Student: A loop methionine stands out at this site on the YopX protein domain-containing protein, with several side chains of the starting minibinder gathered around it.

The target is: MREIKFRAWVLQDEVDGEYIAAEYMEDDVESFHDPLYEHKQGNIVLMQFIEQKDSDGNEIYEGDVVTWYNPMIETGERMTGVVVYDTKQATYKKCPINLYKANAGDGGYTGFEFRWYDNVKVLGNIYENPELLQNQTK

The starting binder is: GISEEDVNEAIEIAKEKYPDEDWSDEVLEKLKKFSERVGARGKFDPEEAVDSFVFVKKVMALQ

How do they meet?

Tutor: Every structure and outcome here is computed, not measured. That methionine is the target's M72, touched by F34 on the binder's second helix and by F53, V56, K57 and M60 on its third. The binder ends at position 63, so higher numbers always belong to the target. Each variant is compared with the template, the best design so far.

Student: If we swap in R41→P and V56→F, does the binder hold on any differently?

Tutor: Yes, it is predicted to hold better, and this becomes the template. In helix 2, proline gives up arginine's contact with the target's Y69. In helix 3, valine touches only M72, whereas phenylalanine also reaches N70, P71, M79 and F112. The binder's E48 gains a salt bridge to R115 too. Broader packing may help, but neither substitution can take sole credit.

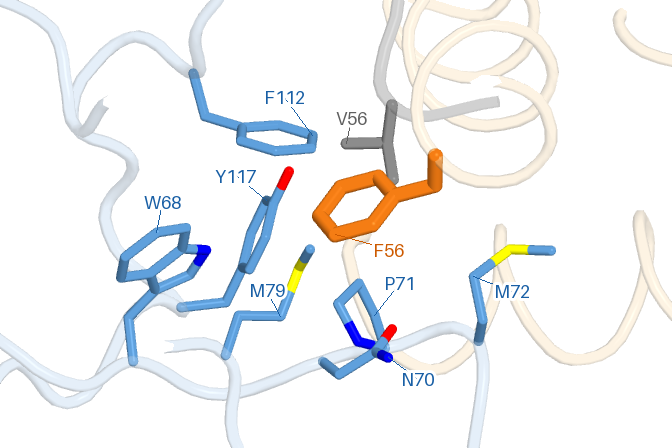
V56→F, with the old side chain gray, the new one orange and target residues, including M72, M79 and F112, blue. Throughout, dashed lines are the polar contacts of just the one model drawn; the description keeps to bonds found in a majority of the models.

Student: Is binding gained or reduced with R37→A and V59→A?

Tutor: Greatly reduced, in the prediction. The template's R37, on helix 2, hydrogen-bonds to the backbone of the target's P71 and rests against P71 and E74, while V59, on helix 3, meets F112. Alanines probably cannot reach as far, though the variant's placement is too uncertain to tell.

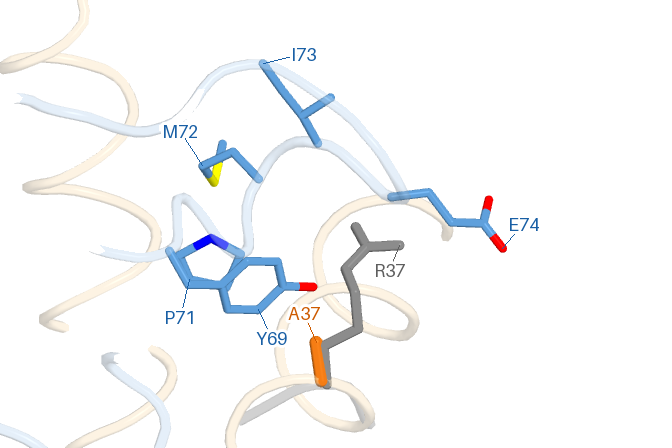
R37→A, laid onto the template's pose, near target P71 and E74.

Student: True or false: V38→Y with L62→T binds less tightly than the template.

Tutor: True, predicted binding is far weaker. V38, on helix 2, nestles against the target's P71 and Y117, while L62, late in helix 3, only grazes N98 and L99. Tyrosine may be too bulky for valine's place, but there is no dependable bound structure to confirm that.

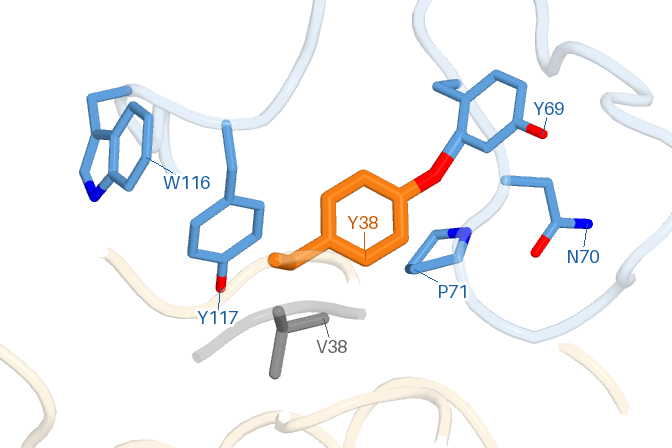
V38→Y near target P71, W116 and Y117.

Student: Does binding survive R37→D and V38→N intact?

Tutor: No, it is predicted to weaken sharply, with no clear docking arrangement. Aspartate would bring negative charge toward the target's E74, and asparagine would put a polar amide where valine meets the rings of P71 and Y117. Either could be costly.

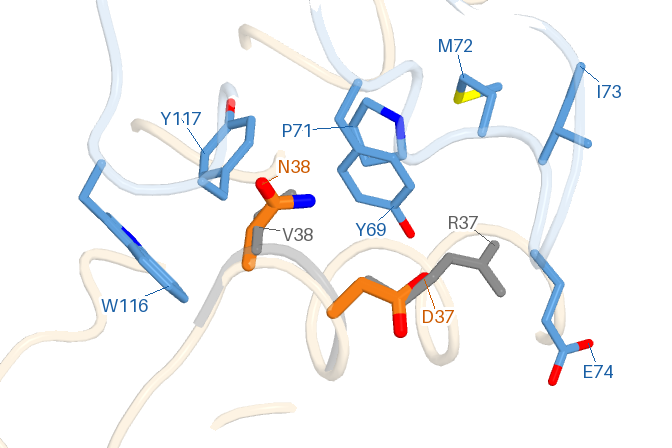
R37→D and V38→N, laid onto the template's pose, near target P71, E74 and Y117.

Student: Does F56→D change the binder's hold?

Tutor: Yes, the modelled hold improves, giving a new template. Aspartate keeps only F112 among the ring's partners, but forms a salt bridge with the target's R115, taking over from the binder's E48. The binder's S52 also gains a hydrogen bond to R115. Pairing with that arginine from here appears to be worth more than broad aromatic packing.

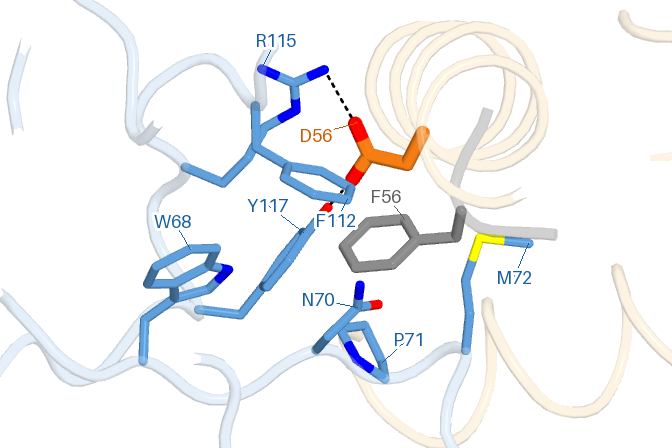
F56→D near target N70, F112 and R115.

Student: Do A49→V and M60→W, both in helix 3, bring a gain or a reduction?

Tutor: A reduction in predicted binding. Valine reaches the target's W116, where alanine has no lasting partner. Tryptophan keeps methionine's contacts with M79 and F112 and adds I73. These extra contacts don't explain the decline.

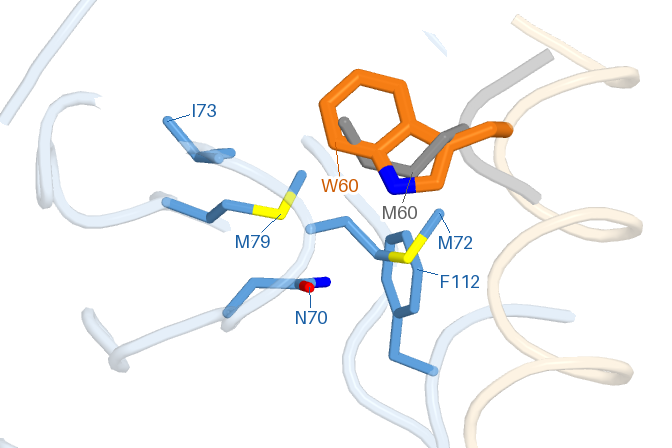
M60→W near target I73, M79 and F112.

Student: True or false: Q63→K loosens binding.

Tutor: True, according to the prediction. The binder's terminal glutamine lies against the target's P96, whereas lysine merely brushes L99 and A102. Losing that small foothold may account for it.

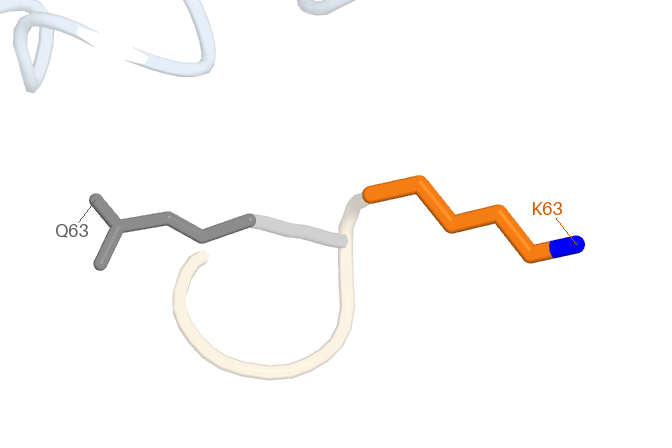
Q63→K, with the old binder laid onto the new pose and no target residue close enough to draw.

Student: Does binding come through V38→I and F55→D intact?

Tutor: Yes, and it is predicted to improve, so both enter the template. Isoleucine stays against the target's P71 and Y117 but loses the packing and backbone hydrogen bond that valine has with W116 in the preceding template. On helix 3, a phenylalanine skimming R115 becomes an aspartate near the similarly charged E113. That would ordinarily be unfavorable, so the contacts leave the gain unexplained.

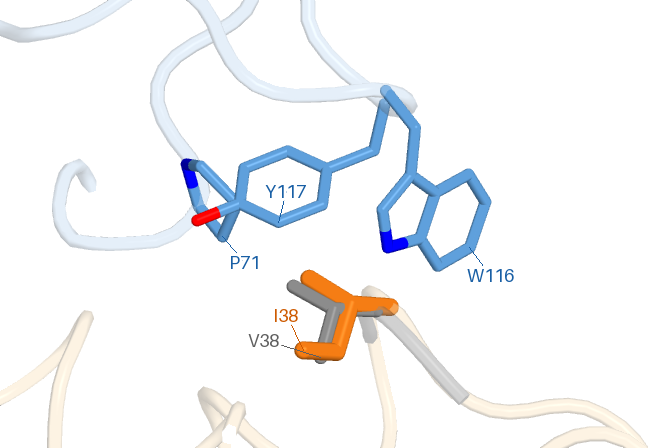
V38→I near target P71, W116 and Y117.

Student: If we put in F53→A, is the hold any different?

Tutor: Yes, much of the predicted hold is lost. The helix 3 phenylalanine presses on the target's M72, which alanine scarcely reaches. The binder's R37 also loses its present salt bridge to E74, and new contacts from K43 and E48 to W116 don't compensate. Aromatic rings pack well against methionine, and this one may also brace the binder's helices.

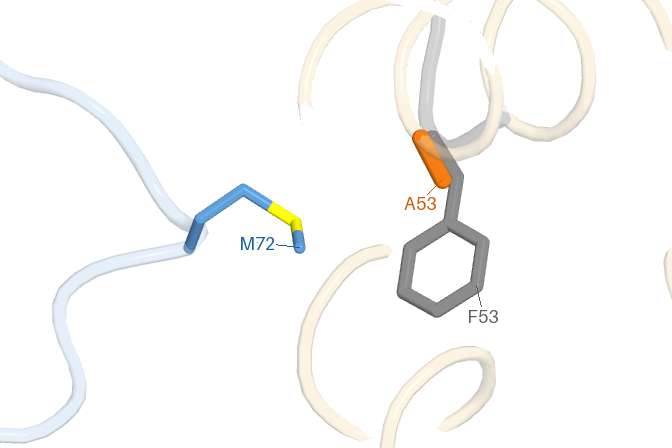
F53→A beside target M72.

Student: Is binding gained or reduced with I38→Y and M60→L?

Tutor: Computed binding is much reduced. Tyrosine keeps the target's Y117 but loses P71, while leucine keeps M72 and F112 but loses M79. The bridge from R37 to E74 goes too. Both side chains remain largely hydrophobic, which suggests that shape matters at one or both positions.

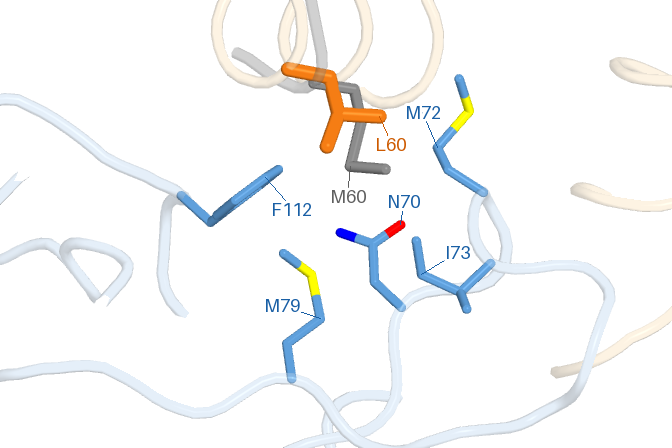
M60→L near target M72, M79 and F112.

Student: True or false: I38→F with S52→M binds less tightly.

Tutor: True, and by a wide predicted margin. Phenylalanine keeps the target's Y117 but trades P71 for W116. Methionine, on helix 3, lies against R115 and Y117 without serine's hydrogen bond to R115, and the binder's R37 parts from E74. Every variant with a ring at 38 has fared badly, hinting at crowding, though each carries a second substitution.

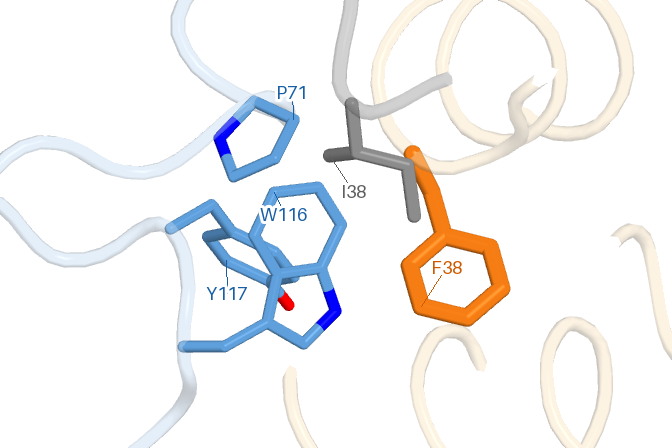
I38→F near target P71, W116 and Y117.

Student: Does binding survive F34→I and R37→Q in helix 2?

Tutor: No, it is expected to weaken greatly. Isoleucine touches the target's P71 and M72, as phenylalanine does. Glutamine still meets P71, but lacks arginine's hydrogen bond to that backbone and its contacts with E74. The binder's M60 also slips off M72. The smaller pair may enclose this loop less well.

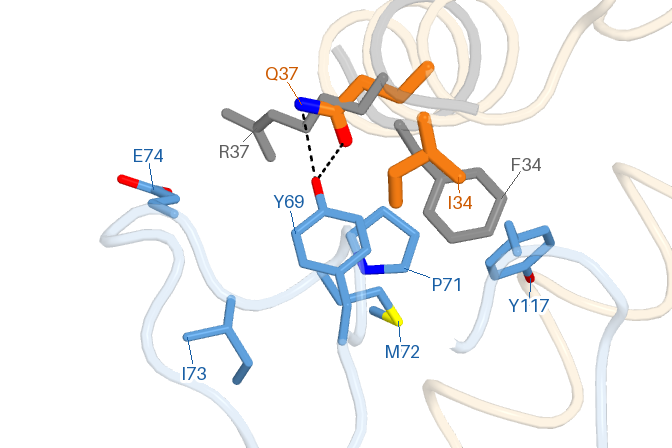
F34→I and R37→Q near target P71, M72 and E74.

Student: Does the binder hold differently with V59→I?

Tutor: Yes, its modelled hold weakens. Isoleucine retains valine's contacts with the target's G111 and F112 and adds T110, so no lost contact explains it. Perhaps an extra carbon fits awkwardly so close to the loop's backbone.

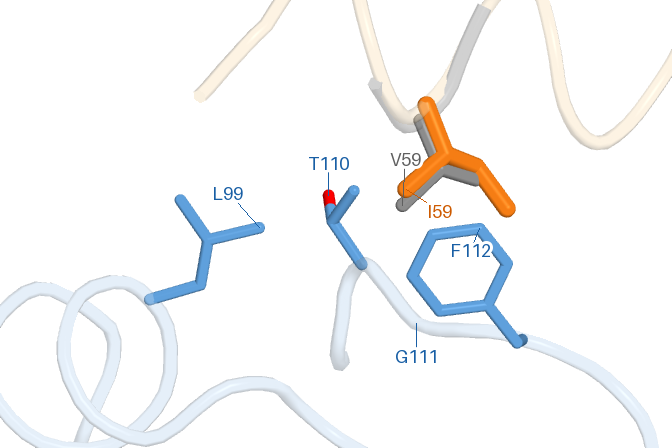
V59→I near target T110, G111 and F112.

Student: Is binding gained or reduced with V7→I?

Tutor: Neither; the prediction is about the same, and the template stays. Position 7 is in helix 1, where neither side chain makes sustained contact with the target.

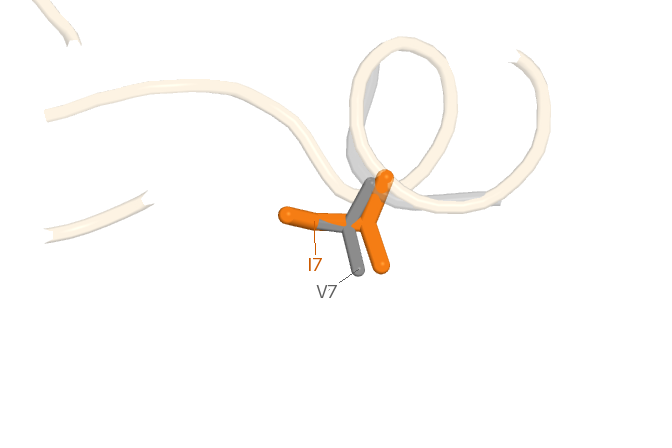
V7→I, with no target residue close enough to draw.

Student: True or false: E48→D with F53→L weakens binding.

Tutor: True, as modelled. The shorter aspartate loses glutamate's faint touch on the target's W116. Leucine still lies against M72, but the bridge from R37 to E74 disappears. The decline is milder than with alanine at 53, consistent with leucine partly replacing the ring, although the substitution at 48 clouds that comparison.

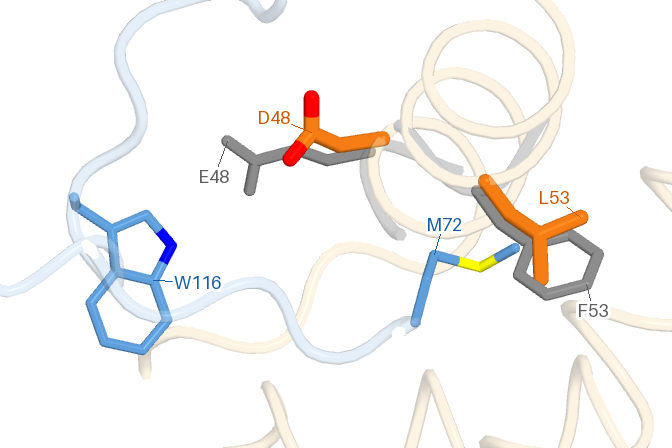
E48→D and F53→L with target M72 and W116.

Student: Does binding survive R37→F intact?

Tutor: Yes, predicted binding is roughly level, so the template keeps arginine. Phenylalanine gives up the hydrogen bond to the target's P71 and the salt bridge to E74, lying instead against Y69, P71 and Y117, while the binder's I38 leaves P71. Aromatic packing seems to compensate, so the bridge doesn't look indispensable.

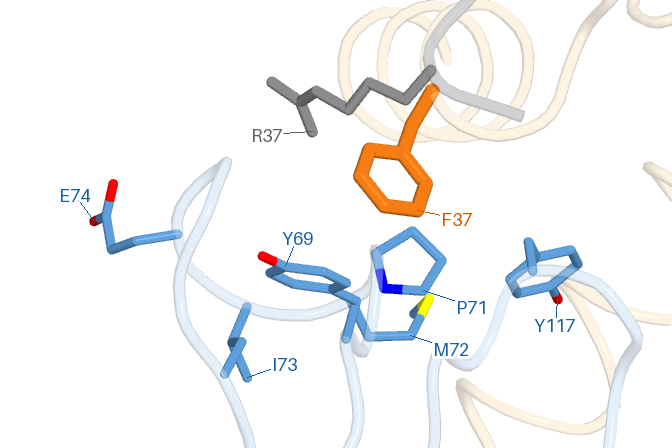
R37→F near target Y69, P71, E74 and Y117.

Student: If we swap in V7→I and P41→M, does the hold change?

Tutor: Yes, it is predicted to tighten, and both join the template. Position 7 remains off the interface, but methionine reaches the target's Y69, W116 and Y117, where proline has no stable partner. The binder also gains contacts from I38 to W116 and M60 to I73, plus a hydrogen bond from D56 to N70. Since V7→I alone changes little, the likely cause is flexible methionine settling among those rings.

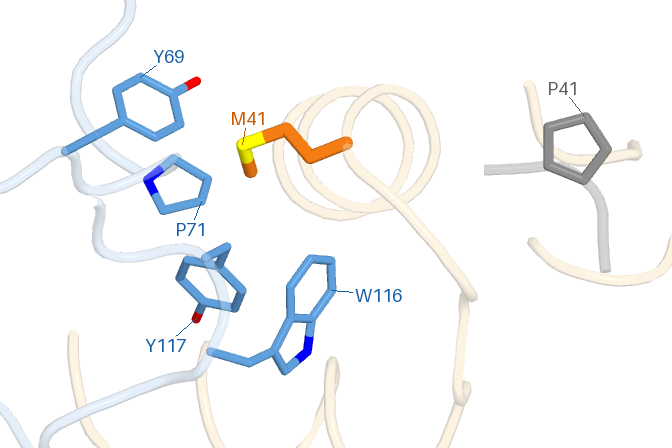
P41→M, with the old binder laid onto the new pose, near target Y69, W116 and Y117.

Student: Is anything gained or lost with K43→F and K57→L?

Tutor: Neither; computed binding is about equal, and they aren't kept. In a binder loop, phenylalanine rests on the target's W116, which lysine only grazes. On helix 3, leucine meets M72 just as lysine does. The binder's K33 gains a salt bridge to E74, yet these additions bring no evident net benefit.

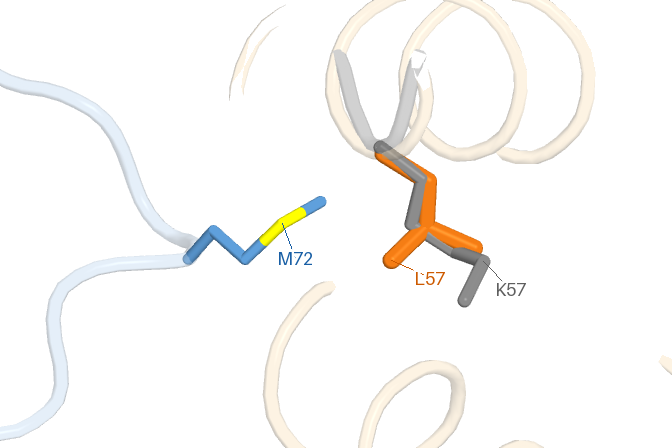
K57→L beside target M72.

Student: Which design is best overall?

Tutor: The one carrying V7→I, V38→I, R41→M, F55→D and V56→D relative to the start. Its predicted binding is far better, and its interface is modelled with confidence.

Its sequence is: GISEEDINEAIEIAKEKYPDEDWSDEVLEKLKKFSERIGAMGKFDPEEAVDSFVDDKKVMALQ

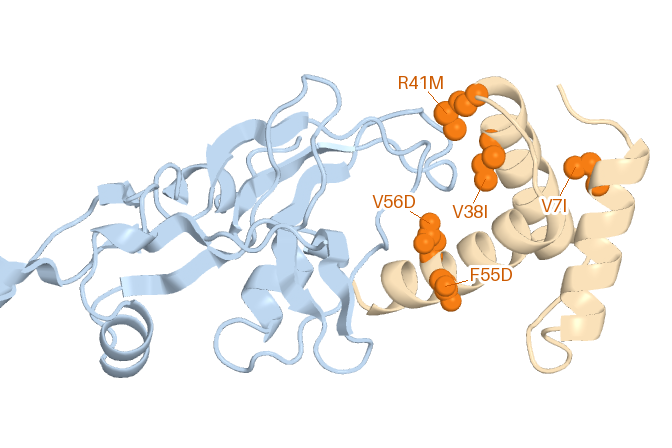
The final complex, with the target pale blue, the binder pale orange and side chains that differ from the start as orange spheres.

Student: So what does this target want from a binder?

Tutor: The predictions favor hydrophobic cover for the target's P71 and M72, supplied by the binder's F34, F53 and M60, with the clearest evidence for the ring at 53. On helix 2, they favor a branched aliphatic residue at 38 and methionine at 41 against the target's aromatic patch. Position 37 can take arginine for polar bonds or phenylalanine for packing. On helix 3, they favor aspartate at 56, with serine alongside at 52, to engage the target's R115, and compact valine at 59 against G111 and F112.

They argue against alanine at 53, isoleucine at 59 and lysine at 63. Less certainly, because the substitutions come in pairs, they disfavor aromatic or polar residues at 38, alanine, aspartate or glutamine at 37, and leucine or tryptophan at 60. Extra contacts alone don't reliably improve predicted binding; a side chain's shape and charge apparently have to suit the patch it faces.